Mutational analysis of a minibinder against an HsdR N-terminal domain-containing protein

The target was a type I restriction enzyme HsdR N-terminal domain-containing protein from a Parachlamydiaceae bacterium; the sequence used may represent one domain of it.

Target sequence: MSLYCPIRNKSVANLPEERVRVHFLNYLITEKGFPKASFVLEQQLSQMPHLNLQEQKIPNRRADIICFGKNIHPEHEFFPLLLIECKAVKLTKRTMNQLMGYNHFLQAYFIAAVNDHEVQFAWFDEVSQQHQFAKEIPAYSALRGAVVSLSVPVPVPDS

Starting minibinder, 65 residues: MDSEERFVASLEDAAERVIRRIRANKGSNSPSRADDLRQLGFLLRLLENYSGDDSYAEIYQRRLQ

Computed backbone of the complex, before any changes:
């Protein structure tokens, strides 16, 4: 009665939250075109490539799922595109508030909370200065496209 | 090449660049070398997750010697 995790490439304990995580990862990979290689699981902020490790405010907490994008940020070749928190229980406003607080440090462009029944997808809108919400995560290419269309191209030096 | 293959190729190219920087700073105790080692660790974790084995870790060890 074990589950197979597609990112860790191994069997994991068949626990409620792990079932949500495995199911959702498979959904994103097979139905939404997310590259398997773009995911990290259960990583601390100190292990992230885009963060300044000399800052003293980084919380000692692991992110559940992070999907990275290539060349979506002007200063970092790989940058968090989507942060996901998997829950075995009802999604509440507290769930999203805690995820937003964590994302203050991670700086992913998009966040989502997910359980067995629903997805709450969100992003911070610079125009309204508020988070916006949707009930579905767009395809990977659409998420990248939204971010890239807003990004200034990185200058290439003459060589 | 499909989107997965493009992403994997990008990770491999980035790892190669980071390895070259680490080798160029051999014997240095600078913050930039520490950052490069952290970057390489990140890239290797993604590549090993994709491949399902640790062959990339073996490449890392060989290339840094």
């Amino acid at each position: 009665m074990s589950l197979y995790c597609p990112i860790r490439n191994k069997s994991v304990a068949n626990l409620p939250e792990e079932r949500v995580r495995v199911h959702f990862l498979n959904y994103l990979i097979t139905e939404k075109g997310f590259p398997k290689a773009s995911f990290v699981l259960e990583q601390q902020l100190s292990q992230m490539p885009h963060l300044n490790l000399q800052e003293q405010k980084i919380p000692n907490r692991r992110a559940d799922i992070i999907c990275f994008g290539k060349n979506i940020h002007p200063e970092h070749e790989f940058f968090p595109l989507l942060l996901i928190e998997c829950k075995a229980v009802k999604l509440t406003k507290r769930t999203m508030n805690q995820l937003m607080g964590y994302n203050h440090f991670l700086q992913a462009y998009f966040i989502a909370a997910v359980n067995d029944h629903e997805v709450q997808f969100a992003w911070f809108d610079e125009v309204s200065q508020q988070h916006q919400f949707a009930k579905e995560i767009p395809a990977y290419s659409a998420l990248r496209g939204a971010v890239v269309s807003l990004s200034v191209p990185v200058p290439v030096p003459d060589s | 090449m499909d989107s997965e293959e493009r992403f994997v190729a990008s990770l491999e190219d980035a790892a190669e660049r980071v390895i070259r920087r680490i080798r160029a700073n051999k014997g240095s105790n600078s913050p930039s070398r520490a950052d490069d080692l952290r970057q390489l660790g990140f890239l290797l974790r993604l590549l090993e997750n994709y491949s399902g084995d640790d062959s990339y870790a073996e490449i890392y060890q060989r290339r840094l010697q």

The site on the target combined nonpolar residues (P35, A37, V40, P49, F68 and F78) with polar ones, including N9, Q43, K70 and E77. The binder faced it with helices 1 and 2. All structures and binding outcomes were computed rather than measured. Each variant was made from the running best, initially the starting design, and compared with it.

1. For N49->A, the model expected binding to fall sharply. Binder N49, in helix 2, had rested against target I7 and formed a backbone hydrogen bond to target N9. With alanine, no reliable complex was obtained, suggesting that the starting design depended on the asparagine side chain. The mutation was discarded.

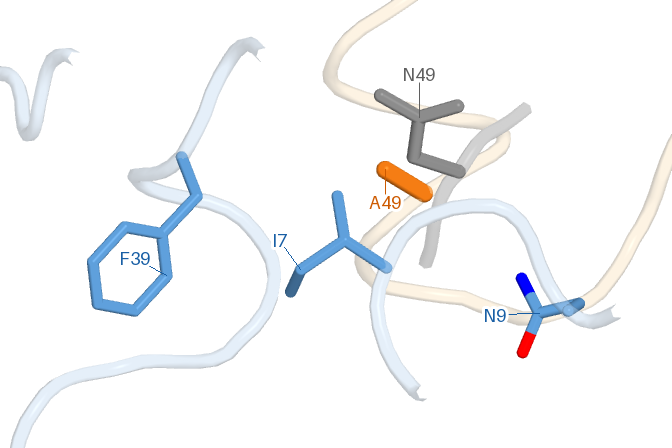
N49->A overlaid on the earlier pose, with the old side chain gray, the new one orange and target I7, N9 and F39 blue. In every panel, a dashed line is a polar contact in that particular model; a bond that most other predictions lack is treated as absent in the text.

2. The E4->W + L11->D + A14->H variant, modelled with the target, was seemingly a much weaker binder and could not be placed reliably. Binder E4 had hydrogen-bonded to the backbone of target K36 and A37, binder L11 had packed against target F78, and binder A14 had made only marginal contact. Losing those bonds or putting a charge against an aromatic ring could each have been costly.

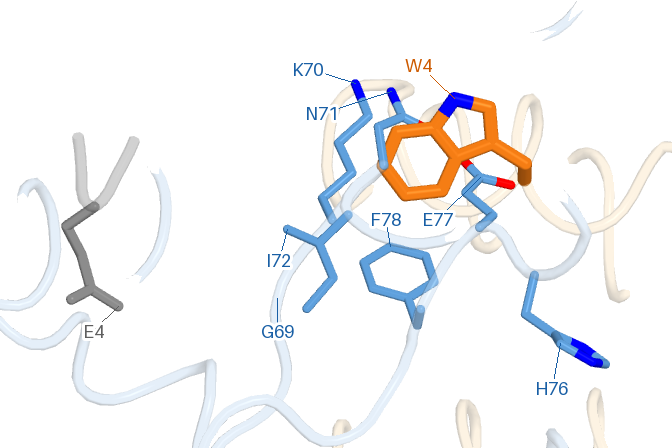
E4->W overlaid on the earlier pose, in a view including target K70, E77 and F78.

3. Given F7->H + A14->R + Q39->Y + Y50->W, the binder was predicted to bind far worse, and its position became uncertain. Binder F7 had occupied a patch including target P35, A37, F68 and F78, while binder Q39 had hydrogen-bonded to the backbone of target P49. Polar histidine may have suited that patch poorly, although the three larger side chains could also have interfered.

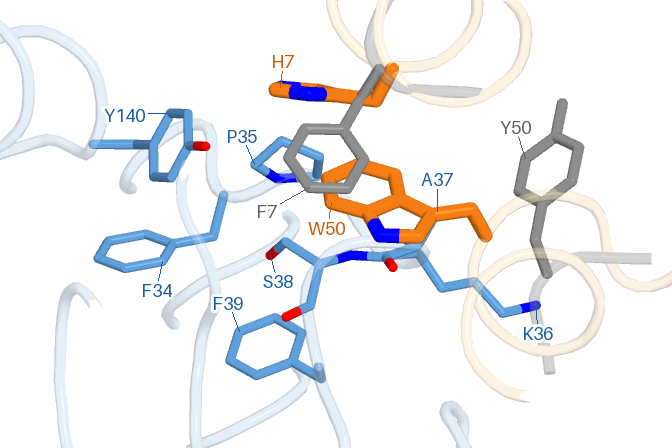
F7->H and Y50->W overlaid on the earlier pose, with target F34 to F39 and Y140.

4. The computed binding call for F7->V + R17->Y + L46->M was a large loss. No dependable pose emerged. The mutations shortened the nonpolar side chain at binder position 7, removed the charge paired with target E77 and replaced the leucine lying against target V40. Any of these could have contributed, and the starting design remained the running best.

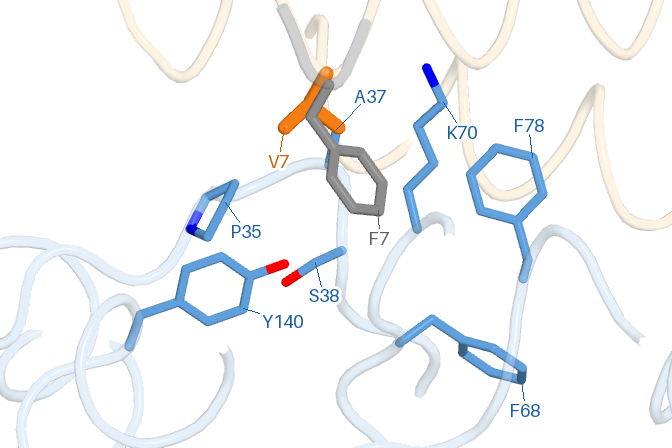
F7->V overlaid on the earlier pose, with target P35, A37, F68 and F78.

5. With Y50->G, the modelled association improved. The tyrosine in binder helix 2 had leaned on target A37, whereas glycine only grazed target K36 and A37. Binder F7 also lost its contact with target F68. The contacts did not explain the gain, although removing a bulky ring may have eased the fit. This variant became the running best.

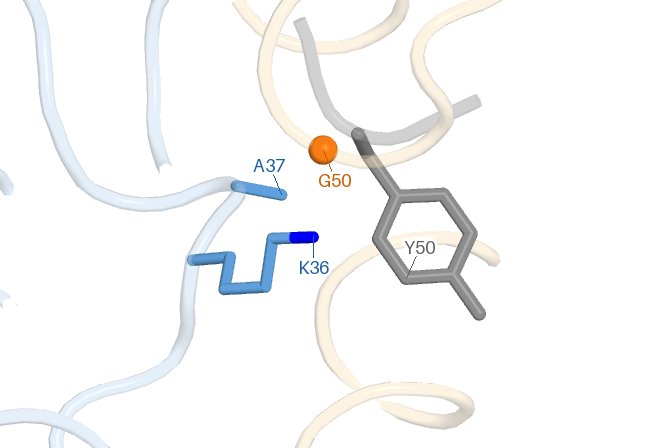
Y50->G with target K36 and A37.

6. In the S3->E variant, predicted recognition of the target was better than in the running best. Binder S3, in helix 1, had made no persistent contact. Glutamate reached target P35 and Y140, and binder F7 regained target F68. As no salt bridge appeared, the benefit plausibly came from the longer side chain lying against the two rings. The mutation was kept.

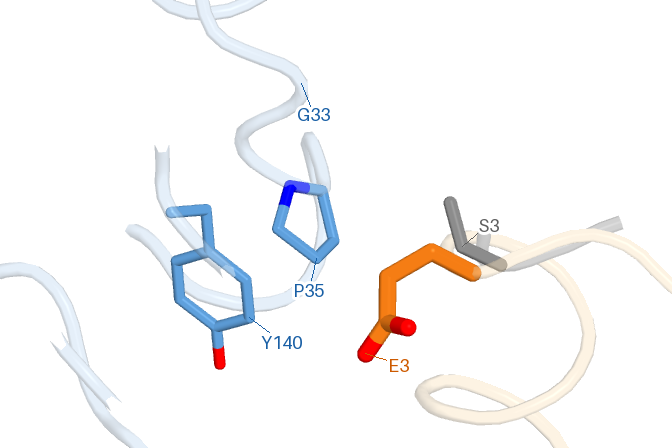
S3->E with target G33, P35 and Y140.

7. For F7->M + D35->R + F42->L + N49->A, the model expected binding to rise. Binder M7 retained target P35, A37 and F78 from the wider footprint of phenylalanine, and binder L42 retained target P49 and F68 but lost F78. Binder R35 reached target P49, which aspartate had not, while binder A49 kept only the backbone bond to target N9. Binder L11, R38 and R45 gained packing against target A37, Q47 and V40, respectively, suggesting that the helices had settled differently. All four mutations were kept, though none could be credited alone. N49->A, damaging by itself in variant 1, was tolerated in this setting.

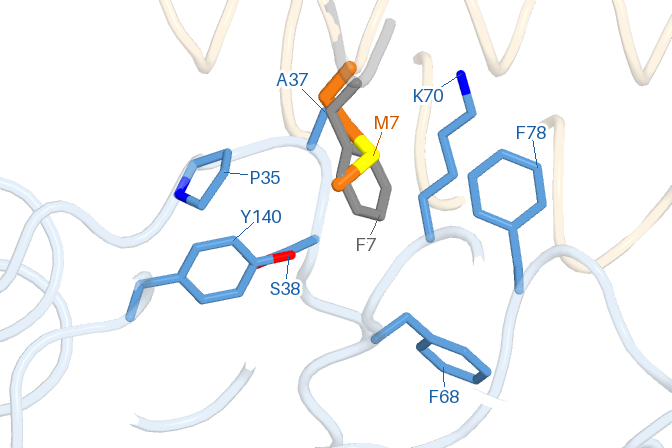
F7->M with target P35, A37, F68 and F78.

8. The L46->V + A49->W + G50->Y variant was modelled as a much weaker binder, with no reliable placement. Binder L46 had by then nestled among target A37, S38, F39, V40 and F68. The shorter, beta-branched valine may have underfilled this patch, and the two added aromatic side chains may have crowded the interface.

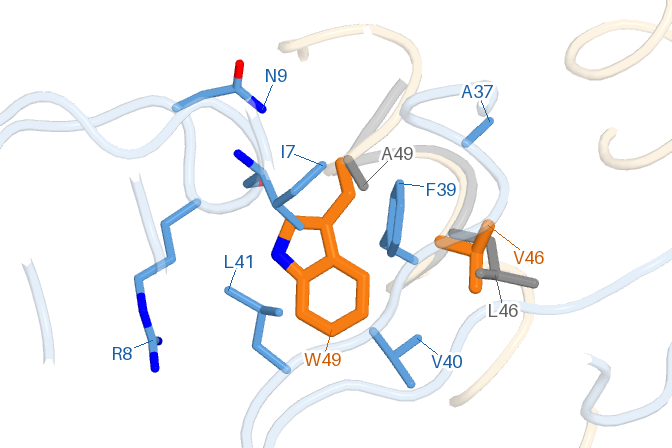
A49->W and L46->V overlaid on the earlier pose, with target I7, N9, A37, F39 and V40.

9. Given R45->K, the binder was predicted to bind about as before. Lysine preserved the hydrogen bond to target Q43 and packed against that residue, but gave up arginine's contact with target V40 and its bond to the backbone of target L41. Either long, basic hydrogen-bond donor appeared adequate here. The running best was unchanged.

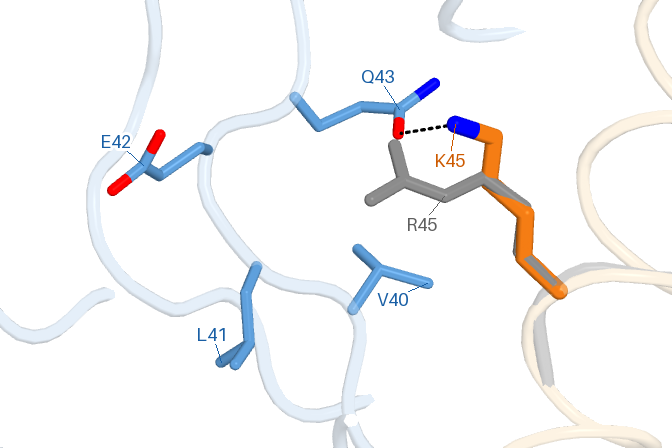
R45->K with target V40, L41, E42 and Q43.

10. The computed call for P31->E + R38->K + A49->G was essentially no change in binding. Binder K38 still lay against target Q47 and P49, but lost L53 and bonded to the target backbone at S46 instead of M48. Binder E31 made no lasting contact, and binder G49 kept the main-chain bond to target N9, which needs no side chain. Other helix 2 contacts shifted without clear net effect, and the mutations were not adopted.

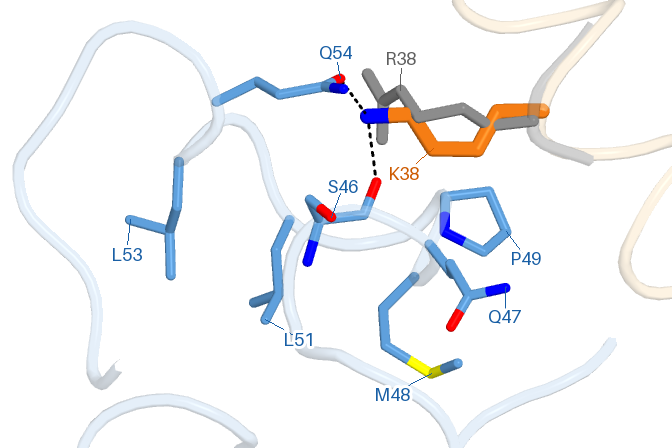
R38->K with target S46, Q47, M48, P49 and L53.

11. With V8->I + S10->A + R45->K + E48->I, the predicted association improved. Binder A10 still touched target K70 without serine's hydrogen bond, and binder K45 retained only the bond to target Q43. Binder I8, like valine, skimmed target A37, and binder I48 preserved the backbone bond to target N9, while binder L11 lost target A37. These contacts did not account for the gain; alanine's preference for helices was one possible contribution. All four mutations were carried forward.

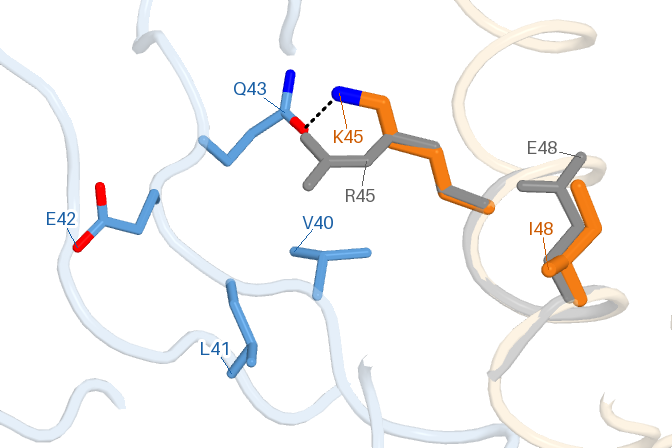
R45->K and E48->I with target V40, L41, E42 and Q43.

12. In the R38->F variant, modelled recognition was poorer than in the running best. Phenylalanine kept arginine's contacts with target Q47 and P49 but missed L53, and binder P31 lost its packing against target Q54. Since lysine had been tolerated in variant 10, this part of the target, with its accessible backbone carbonyls, probably favored a flexible, basic side chain over a rigid ring.

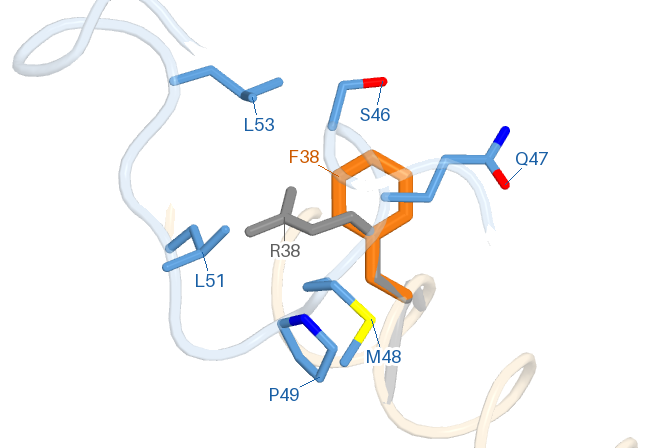
R38->F with target Q47, M48, P49 and L53.

13. For R20->K + K45->S + A49->E, the model expected binding to fall steeply. Binder S45 lost the hydrogen bond to target Q43, presumably for lack of reach. Binder E49 gained packing against target I7 and a bond to the backbone of target R8, but binder E3, R35 and L46 lost target P35, P49 and F68, respectively. Binder position 20 stayed out of contact. The local gains may thus have come at the expense of the overall fit.

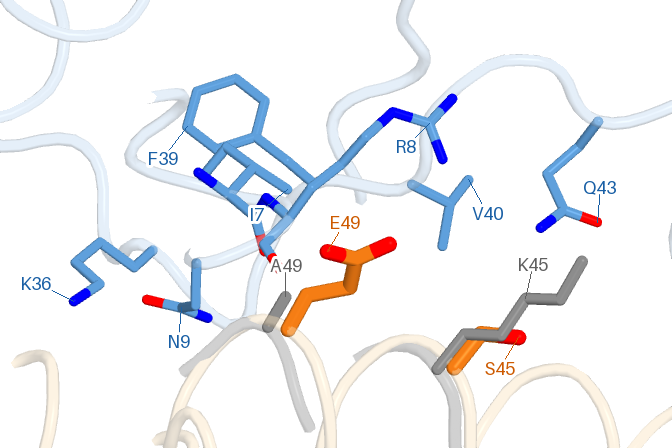
A49->E and K45->S with target I7, R8, N9, V40 and Q43.

14. The L11->Y + R20->T + K45->N + L46->S variant appeared in the model to be a far weaker binder, and no trustworthy complex resulted. Small, polar serine probably could not replace binder L46 against target V40 and F68. Shortening the side chain bonded to target Q43, or enlarging the one against target F78, may also have hurt.

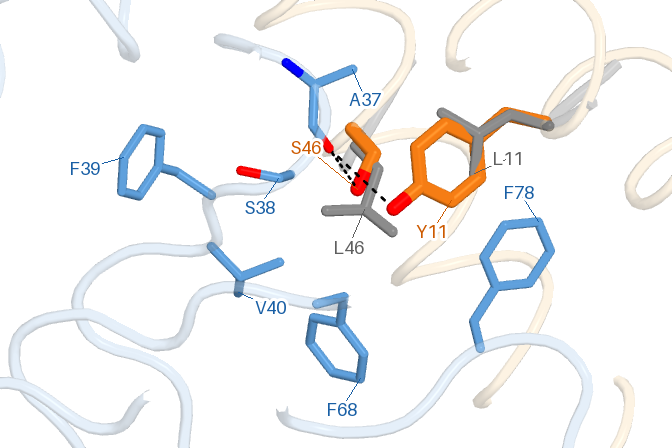
L46->S and L11->Y with target A37 to V40, F68 and F78.

15. Given E3->R + E4->S + R20->T + I48->T, the binder was expected to bind worse. Binder R3 still lay against target P35 and Y140 and added a bond to the backbone of target G33. Contacts at binder positions 20 and 48 were unchanged. Binder S4, however, lost glutamate's packing and its bonds to the backbone of target K36 and A37. That was the likeliest cause, as a carboxylate pairs well with exposed amide groups at the start of a helix.

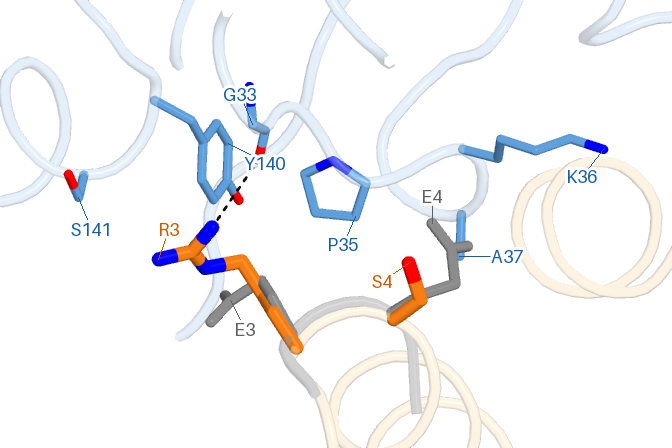
E3->R and E4->S with target G33, P35, K36, A37 and Y140.

16. The predicted binding call for Q65->N was no appreciable change. Neither amide made lasting contact with the target from the binder's C-terminal loop, consistent with a neutral substitution. The running best was retained.

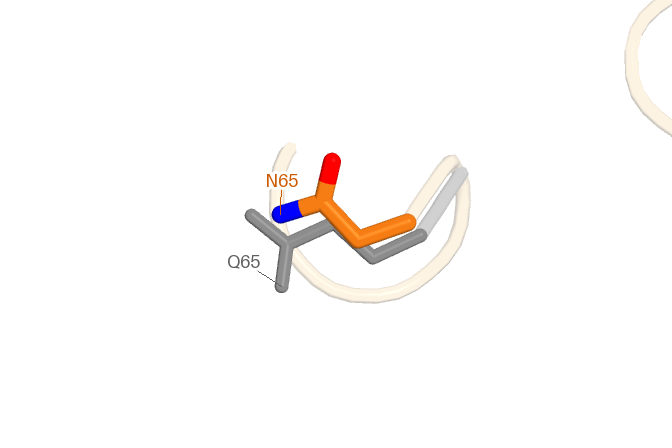
Q65->N, with no target residue near enough to be drawn.

17. With R20->E + R38->L + K45->R + G52->W, the modelled association deteriorated greatly, leaving no well-defined pose. Leucine replaced the basic side chain spanning target Q47, P49 and L53, and tryptophan replaced a binder loop glycine close to target N9. Either seemed a likelier cause than arginine at binder position 45, which had served earlier, although the charge reversal at binder position 20 could not be excluded.

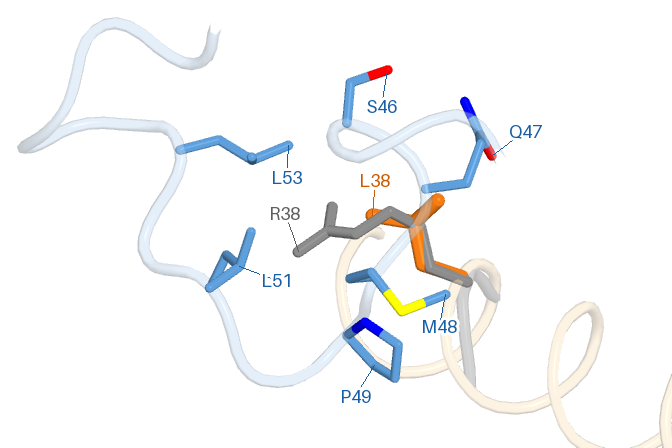
R38->L overlaid on the earlier pose, with target Q47, M48, P49 and L53.

18. In the E3->M + I8->V + A10->S + R17->H variant, predicted recognition was poorer than in the running best. Binder M3 kept target P35 and Y140, binder V8 remained marginal, and binder S10 restored the hydrogen bond to target K70. Binder H17, shorter than arginine and mostly uncharged, lost the salt bridge to target E77. This was the most evident liability, though it was not tested alone.

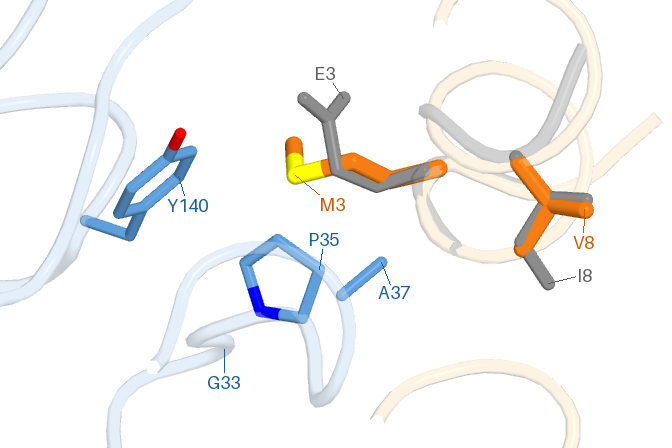
E3->M and I8->V with target G33, P35, A37 and Y140.

19. For S32->A + G41->D + L44->I, the model expected binding to rise. None of these positions in binder helix 2 engaged the target consistently before or after, so contacts offered no explanation. Replacing serine and glycine with residues more inclined to form a helix may have steadied the segment that carried much of the interface. All three mutations were kept.

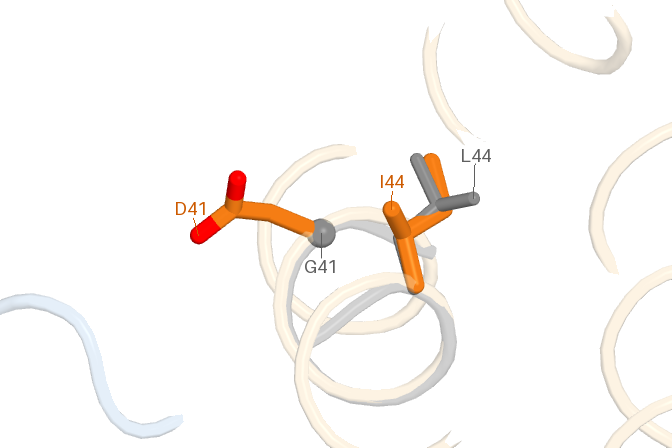
G41->D and L44->I, with no target residue near enough to be drawn.

Variant 19 was the best design overall and was predicted to bind far better than the starting design, with a confidently modelled interface. It accumulated the mutations of variants 5, 6, 7, 11 and 19.

Final sequence: MDEEERMIAALEDAAERVIRRIRANKGSNSPARARDLRQLDLLIKLLIAGSGDDSYAEIYQRRLQ

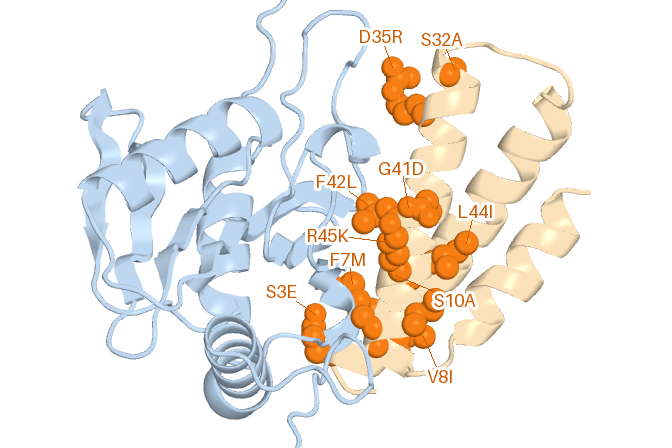
The final complex, with the target pale blue, the binder pale orange and side chains that differ from the start as orange spheres.

Taken together, the predictions favored a nonpolar center on the binder: M7 and the leucines at 11, 42, 43 and 46, which together covered target A37, V40, P49, F68 and F78. Around it they favored a binder glutamate at 4 for the backbone of target K36 and A37, an arginine at 17 for target E77, and long basic side chains at 38 and 45 for the target P49 region and Q43. Binder R35 and Q39 added packing against target P49, and the binder backbone at 48 bonded to target N9. Single mutations supported glycine over tyrosine at binder position 50 and glutamate over serine at 3, although the latter's packing did not persist in the final model.

The predictions disfavored phenylalanine at binder position 38. They also disfavored variants that shortened binder residues 4, 45 or 46, removed the charge at 17, put polar residues at 7 or 11, or added aromatic bulk at 49 or 52, but these warnings rested on combined mutations and were less certain for any one position.